Designing an antibody Fv against the KH domain of Era

The target is the type-2 KH domain of the GTPase Era from Thermosipho melanesiensis.

Target sequence: TYEEIPHSVAVIVEEIKERDNGILYIRANIYVDRNSQKGIIIGNKGTMIKKIGQNARQEIEYLVGGKVFLDLHVKVKR

Starting Fv: VH: QVQLVQSGAEVKKPGASVKVSCKASGYTFISSFSHWVRQAPGQGLEWMGEIFPMYGTPNYNEKFKSRVTMTRDTSTSTVYMELSSLRSEDTAVYYCARSLIAQPLDLWGQGTTVTVSS VL: DIQMTQSPSSLSASVGDRVTITCRASQGIIDDLAWYQQKPGKAPKLLIYSADALETGVPSRFSGSGSGTDFTFTISSLQPEDIATYYCQQYSELPWTFGQGTKLEIK

Structure prediction before any mutation:
């Protein structure tokens, strides 16, 4: 069963570039607040963040019409 | 430089435990998954489990869950795998490896040979 | 658990030959499939991710294709340094699982 993404999450794209092999590289940070970092976005020992990454890459590939390398990082807001 | 460096080879007797370390450098340890994969002599690769250091609680392959403990030390960027109640069939090379979120194993340690013999 | 079945288990080919290895998943994994090369005494090396994406620094003679359950790995012109065992691996769901491996020899 799919779980919803928490309200305390922010996603910021830091970099977009085309690699030498034609693959679009995207670096994005997912920011969580300190109260939620252990449970919400990472979810069930990291399985939630994996699903987020898998789904996001596929949607971006659909939008751009090409292969994407999605480099996600989870960070804690101050 | 980006690398994973593992502890040295171990020789153990049946029934003992072994703890292998894997030190990460050159990347953001806390936001990448660390994995353990083993390979028995002449055999294929077998995923044992993973840990996301920011979270700290591992996911184990059910095959090993009763005997394996994976931990991490974020201050030293090191992951550990401990396998207890060793049997001769646990003789293998044990690799640590890294994956970025939703990606496969793009960085591997050099491997640690564990030999279990009487 | 998703079982990964590779074919063939071993293969012998000449320098310059086109080599094809297949991998089948027991259930759909979309394109969450990787190919690794392992030389004797060494750790595996990632060659291909997302079924068809070439890892940085990997020669262009290596390629992958497929989606769903059926995947193919190809070396367009076999080189002497390609002697290795090749593994497919799904990373769609836990536990992560590997194919049995394909041992490639040069004749």
């Amino acid at each position: 069963t799919y779980e919803e993404i928490p309200h305390s999450v922010a996603v910021i794209v830091e970099e977009i570039k085309e690699r030498d092999n034609g693959i679009l590289y995207i670096r994005a940070n997912i920011y969580v607040d300190r109260n939620s970092q252990k449970g919400i976005i990472i979810g069930n020992k990291g399985t939630m963040i994996k699903k987020i990454g898998q789904n996001a890459r596929q949607e971006i590939e659909y939008l751009v019409g090409g292969k994407v390398f999605l480099d996600l990082h989870v960070k804690v807001k101050r | 430089q980006v690398q994973l460096v593992q502890s040295g080879a171990e020789v153990k007797k049946p029934g003992a435990s072994v703890k292998v370390s894997c030190k990460a450098s050159g990347y953001t340890f806390i936001s990448s998954f660390s994995h353990w994969v083993r390979q028995a002599p002449g055999q294929g690769l077998e995923w044992m489990g993973e840990i996301f250091p920011m979270y700290g609680t591992p996911n184990y392959n059910e095959k090993f869950k009763s005997r394996v403990t994976m931990t991490r030390d974020t201050s030293t960027s090191t992951v550990y795998m401990e396998l207890s109640s060793l049997r001769s069939e646990d003789t293998a090379v044990y690799y640590c490896a890294r994956s970025l979120i939703a990606q496969p194993l793009d960085l591997w340690g050099q491997g640690t040979t564990v030999t279990v013999s009487s | 658990d998703i079982q990964m079945t590779q074919s063939p288990s071993s293969l012998s080919a000449s320098v310059g030959d086109r080599v094809t290895i297949t991998c089948r998943a027991s259930q759909g994994i979309i394109d969450d499939l990787a190919w690794y090369q392992q030389k004797p005494g060494k750790a595996p090396k990632l060659l291909i991710y997302s079924a068809d994406a070439l890892e940085t620094g990997v020669p262009s003679r290596f390629s992958g294709s497929g989606s769903g359950t059926d995947f193919t790995f190809t070396i367009s012109s076999l080189q002497p340094e390609d002697i290795a065992t090749y593994y497919c691996q799904q990373y769609s769901e836990l536990p992560w699982t590997f194919g049995q491996g394909t041992k490639l020899e040069i004749k």

The site spans helical residues (including I42, I49, K50, Q54, R57 and E61), strand residues (R19, I23 and F69 through V74) and loop residues such as K45, K67 and V68. Binder residues are always marked VH or VL, and unmarked residues belong to the target. Numbering is sequential along each chain.

All structures and binding effects described here are computed, not measured. Each candidate is built from and compared with the baseline, the best design so far.

1. Is the predicted effect on affinity of P to F at VH position 58, with D to T at VL position 52, positive, negative, or null? VH P58 grazes K45, and VL D52 in CDR-L2 forms a salt bridge with K67. Result: Negative. VH F58 still only grazes K45, VL T52 gives up the bridge, and neighbouring CDR-H2 residues lose contacts with I42 and K45. Either the missing charge or a disturbed loop could be responsible.

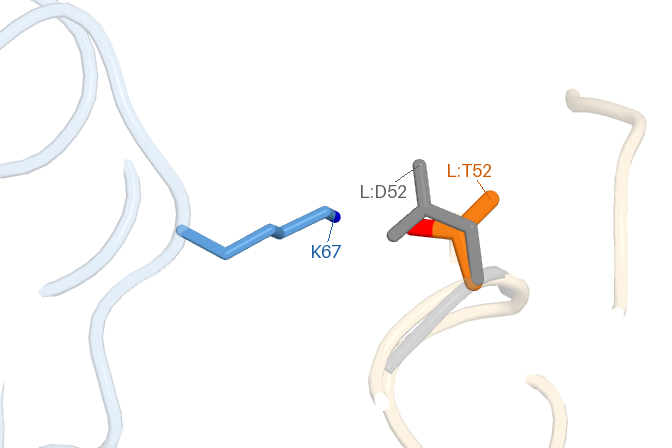
D to T at VL position 52 beside K67, with the old side chain gray, the new one orange and target residues blue. In every panel, a dashed line is a polar contact in that particular model; the description keeps to bonds found in a majority of the models.

2. Is predicted binding enhanced by D to E at VL position 32? This CDR-L1 aspartate hydrogen-bonds to Q54 and pairs with R57. Result: Yes, enhanced, and the candidate becomes the baseline. VL E32 keeps the hydrogen bond and also lies against Q54, though the R57 bridge goes. The longer side chain probably fits this helix better.

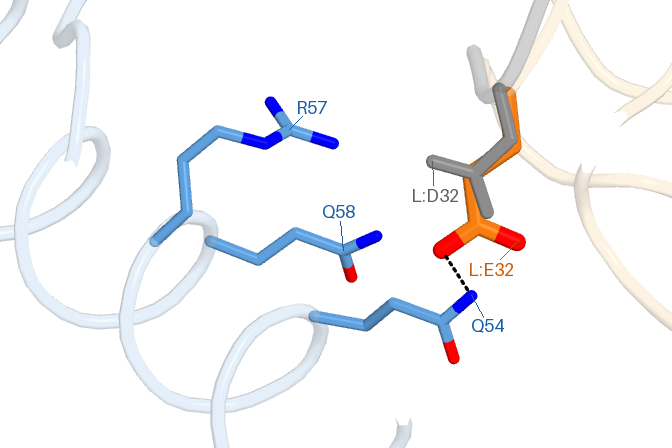
D to E at VL position 32, with Q54, R57 and Q58.

3. What do I to H at VL position 30 and Y to F at VL position 49 do to modelled binding? VL I30 in CDR-L1 rests on Q58, and the framework residue VL Y49 on F69. Result: No appreciable effect, so the baseline stays. Both contacts survive, and VL H30 adds a hydrogen bond to Q58. The tyrosine hydroxyl seems dispensable in this setting.

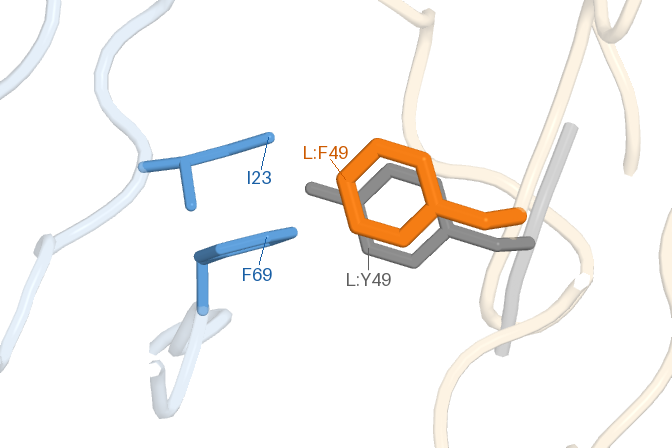
Y to F at VL position 49, near I23 and F69.

4. Is N to G at VH position 59, with W to S at VL position 96, predicted to be deleterious to binding? VH N59 in CDR-H2 lies against K45 and hydrogen-bonds to its backbone, while VL W96 in CDR-L3 brushes K50. Result: No, it is neutral, and neither is kept. Both positions largely lose touch with the target, while VH Y55 picks up N44. The lost contacts may be minor, or offset by that gain.

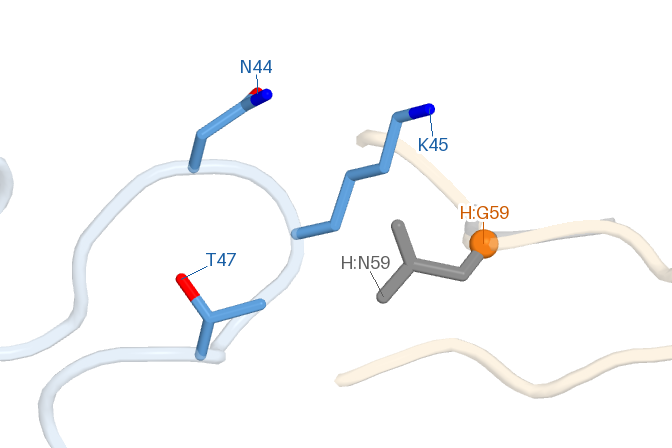
N to G at VH position 59, with N44, K45 and T47.

5. Is the expected effect on affinity of Y to V at VL position 49, with L to E at VL position 94, positive, negative, or null? VL Y49 sits against F69, and VL L94 in CDR-L3 lightly touches T47 and K50. Result: Negative. VL E94 gains a salt bridge with K50, but VL V49 makes no lasting contact, and VH N59 loses its hydrogen bond to K45. Valine is plausibly too short to reach F69, although the replacements are not tested separately.

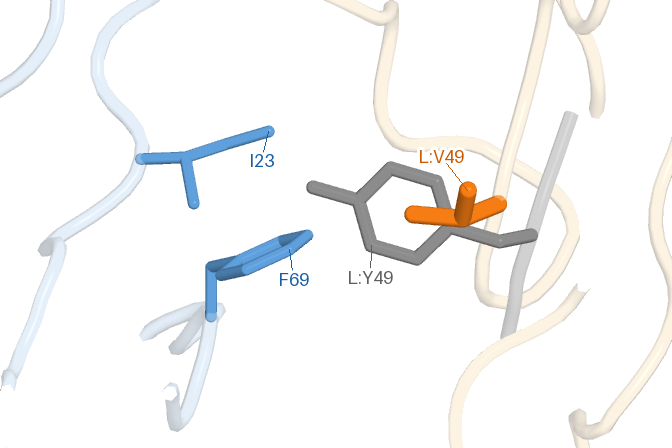
Y to V at VL position 49, alongside I23 and F69.

6. Is computed binding enhanced by Y to D at VH position 55 together with Y to W at VL position 49? VH Y55 in CDR-H2 leans on I42 and K45, and VL Y49 on F69. Result: No, essentially unaltered, and the baseline stands. VH D55 only skims the target, whereas VL W49 spreads over I23, K67, V68 and F69, and VL S50 gains hydrogen bonds to R57 and K67. Gains and losses may cancel, or both may be small.

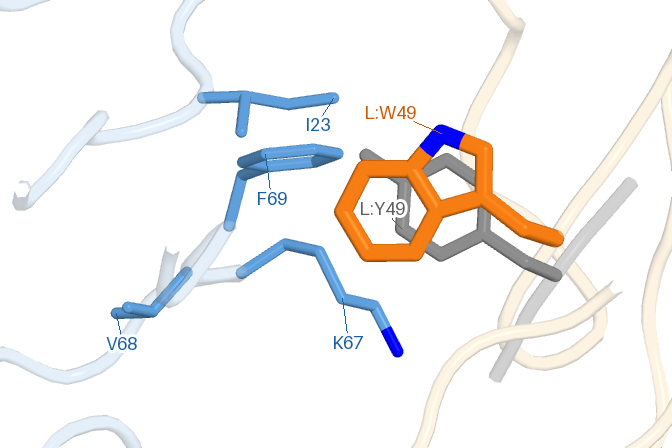
Y to W at VL position 49, with I23, K67, V68 and F69.

7. How does predicted binding respond to S to W at VH position 31 plus Y to D at VH position 55? VH S31 in CDR-H1 hydrogen-bonds to H73, and VH Y55 contacts I42 and K45. Result: It improves, and both replacements enter the baseline. VH W31 covers I42, H73 and V74, while VH D55 scarcely reaches I42. Elsewhere, VH T28 meets H73, VH L100 meets D71, and VL E32 pairs with R57. The indole may bury a largely nonpolar patch between helix and strand, but this candidate alone cannot assign credit.

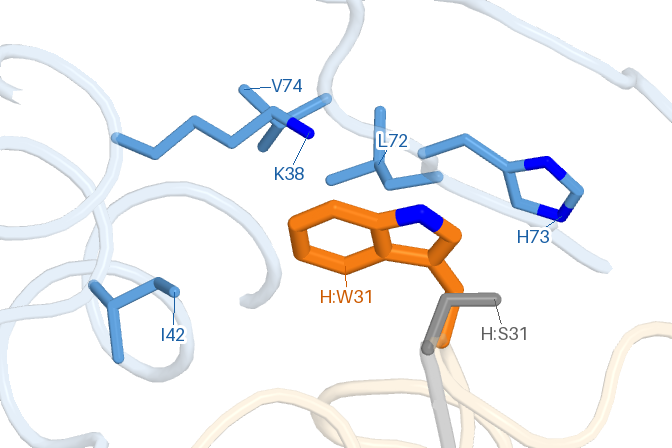
S to W at VH position 31, among K38, I42, L72, H73 and V74.

8. Is W back to S at VH position 31 deleterious to modelled binding? The tryptophan lies across I42, H73 and V74. Result: Yes, deleterious, so VH W31 stays. Serine recovers its hydrogen bond to H73, but the added contacts of VH T28, VH L100 and VL E32 disappear. Because VH D55 is unchanged, this isolates a benefit of tryptophan, probably from covering surface that serine cannot reach.

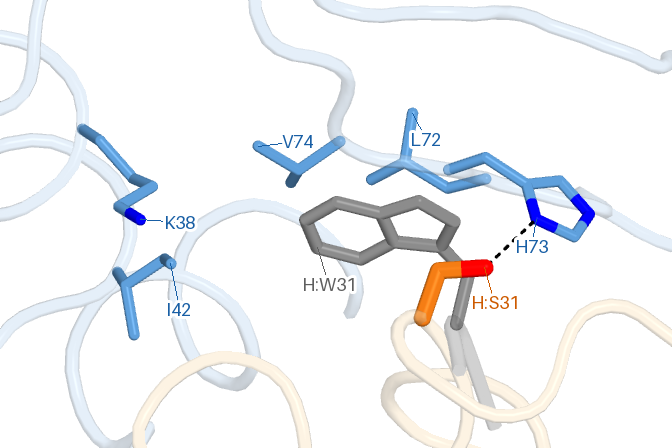
W to S at VH position 31, with K38, I42, L72, H73 and V74.

9. Is the predicted effect on affinity of Q to Y at VH position 103 positive, negative, or null? This CDR-H3 glutamine rests against F69. Result: Strongly negative. VH Y103 touches R57 and F69 and hydrogen-bonds to the backbone of V68 and L70, yet VH T28 loses H73, VH L100 loses D71, and VL E32 loses R57. The local contacts do not explain so large a drop. The bulky ring may shift how the Fv sits.

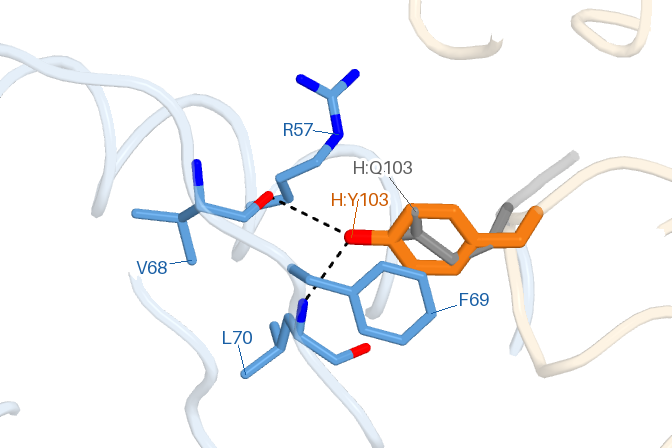
Q to Y at VH position 103, with R57, V68, F69 and L70.

10. Is binding expected to be enhanced by D to W at VL position 31 with S to R at VL position 92? VL D31 in CDR-L1 forms salt bridges with R57 and K67, close to the like-charged E61. VL S92 in CDR-L3 makes a backbone hydrogen bond to Q54. Result: No, greatly diminished. VL W31 has no stable contact, and VL R92 only brushes Q54. Removing an acid and adding a base probably suits this basic patch poorly, though their shares are unknown.

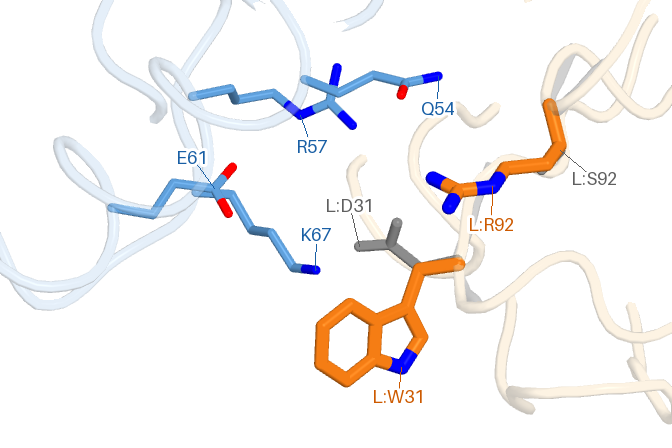
D to W at VL position 31 and S to R at VL position 92, with Q54, R57, E61 and K67.

11. What does S to E at VL position 50 do to computed binding? This CDR-L2 serine lies against K67 and hydrogen-bonds to it through the backbone. Result: It impairs binding. VL E50 keeps those contacts and adds salt bridges with R57 and K67, but also approaches E61. Repulsion, or crowding where VL D31 already engages the same bases, may outweigh the new bridges.

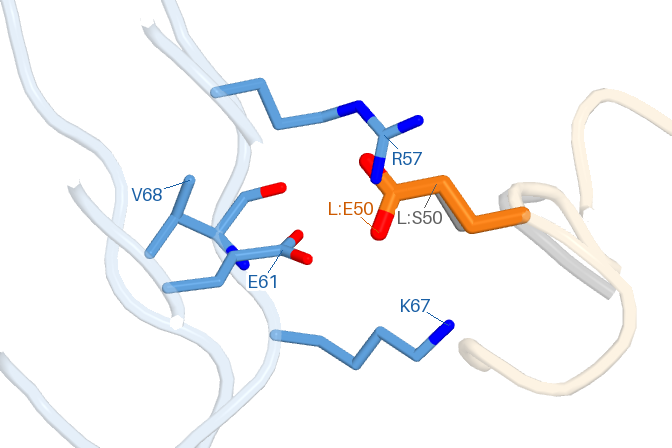
S to E at VL position 50, with R57, E61, K67 and V68.

12. Is D to Q at VL position 31, with S to N at VL position 50, predicted to be deleterious to binding? VL D31 pairs with R57 and K67, and VL S50 contacts K67. Result: Yes, deleterious. VL Q31 retains only a hydrogen bond to K67, while VL N50 adds contact with R57. Lost charge pairing fits candidate 10, and crowding at VL position 50 fits candidate 11, so either could contribute.

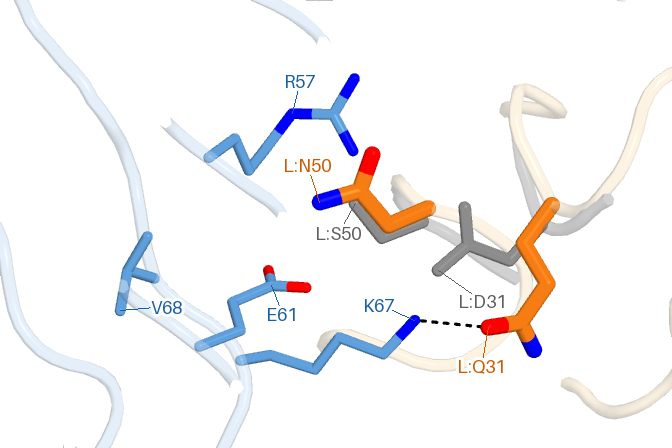
D to Q at VL position 31 and S to N at VL position 50, with R57, E61, K67 and V68.

13. Is the modelled effect on affinity of E to D at VL position 55 positive, negative, or null? This CDR-L2 glutamate forms a salt bridge with R19. Result: Positive, and the candidate becomes the baseline. VL D55 keeps the bridge, VL Y49 now touches V68 and hydrogen-bonds to its backbone, and VH W31 reaches K38, although VL E32 loses R57. The shorter acid may let VL settle closer to the target.

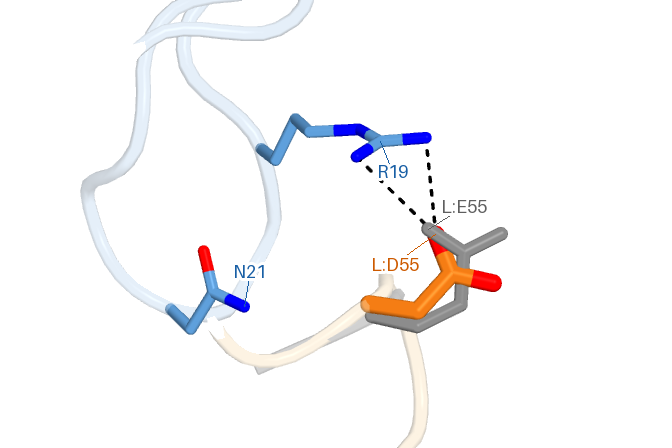
E to D at VL position 55, near R19 and N21.

14. Is predicted binding enhanced by F to L at VH position 52? This CDR-H2 phenylalanine rests on I42. Result: No, essentially unaltered, so phenylalanine remains. VH L52 holds the same contact and VH M54 joins it, while VL E32 loosens against Q54. I42 appears to accept aliphatic and aromatic partners alike.

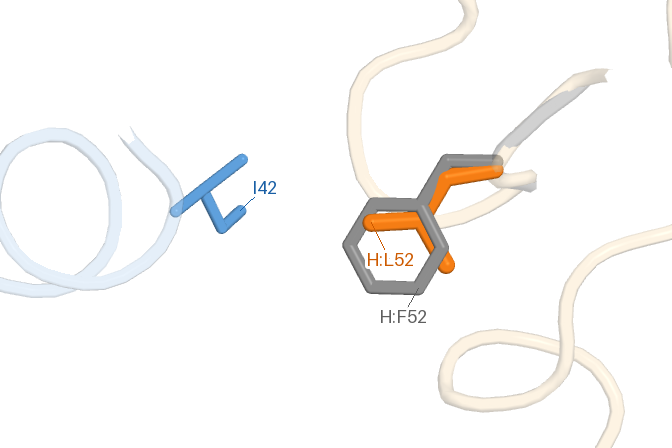
F to L at VH position 52, beside I42.

15. How does expected binding respond to L to P at VH position 100? This CDR-H3 leucine lies against F69 and D71. Result: It is severely impaired. VH P100 keeps only F69, VH D106 loses F69, VH T57 loses K45, and VL Y49 loses its hydrogen bond to V68. Proline has less reach and restricts the backbone, so it probably reshapes the loop.

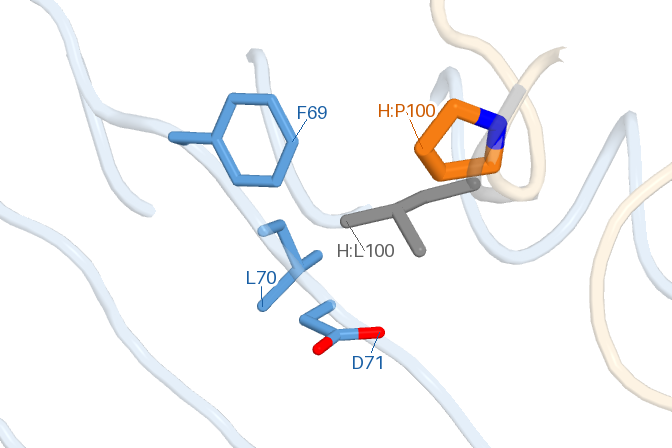
L to P at VH position 100, with F69, L70 and D71.

The best design overall is candidate 13. It carries S to W at position 31 and Y to D at position 55 in VH, and D to E at position 32 and E to D at position 55 in VL. Its interface is confidently modelled, and its predicted binding is far better than that of the starting Fv.

Final Fv: VH: QVQLVQSGAEVKKPGASVKVSCKASGYTFIWSFSHWVRQAPGQGLEWMGEIFPMDGTPNYNEKFKSRVTMTRDTSTSTVYMELSSLRSEDTAVYYCARSLIAQPLDLWGQGTTVTVSS VL: DIQMTQSPSSLSASVGDRVTITCRASQGIIDELAWYQQKPGKAPKLLIYSADALDTGVPSRFSGSGSGTDFTFTISSLQPEDIATYYCQQYSELPWTFGQGTKLEIK

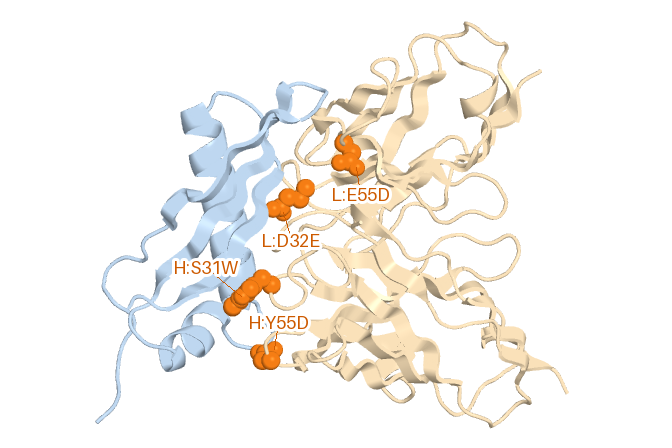
The whole final complex, with the target pale blue, the binder pale orange and side chains that differ from the start as orange spheres.

For this target, the predictions favor nonpolar cover of the helix and strand surface. That means tryptophan at VH position 31 over I42, H73 and V74, phenylalanine or leucine at VH position 52, and probably an aromatic ring at VL position 49 against F69. They favor keeping CDR-H3 as it is, with VH L100 and VH Q103 on F69, and the untested VH I101 against I49 and L72.

Around that surface, they favor acids of suitable length: aspartate at VL position 55 for R19 and glutamate at VL position 32 for Q54. Aspartates at VL positions 31 and 52 also look worth keeping for R57 and K67, though each is replaced only alongside another residue. The predictions argue against proline at VH position 100, tyrosine at VH position 103, and enlarging VL S50, even to an acid that adds salt bridges.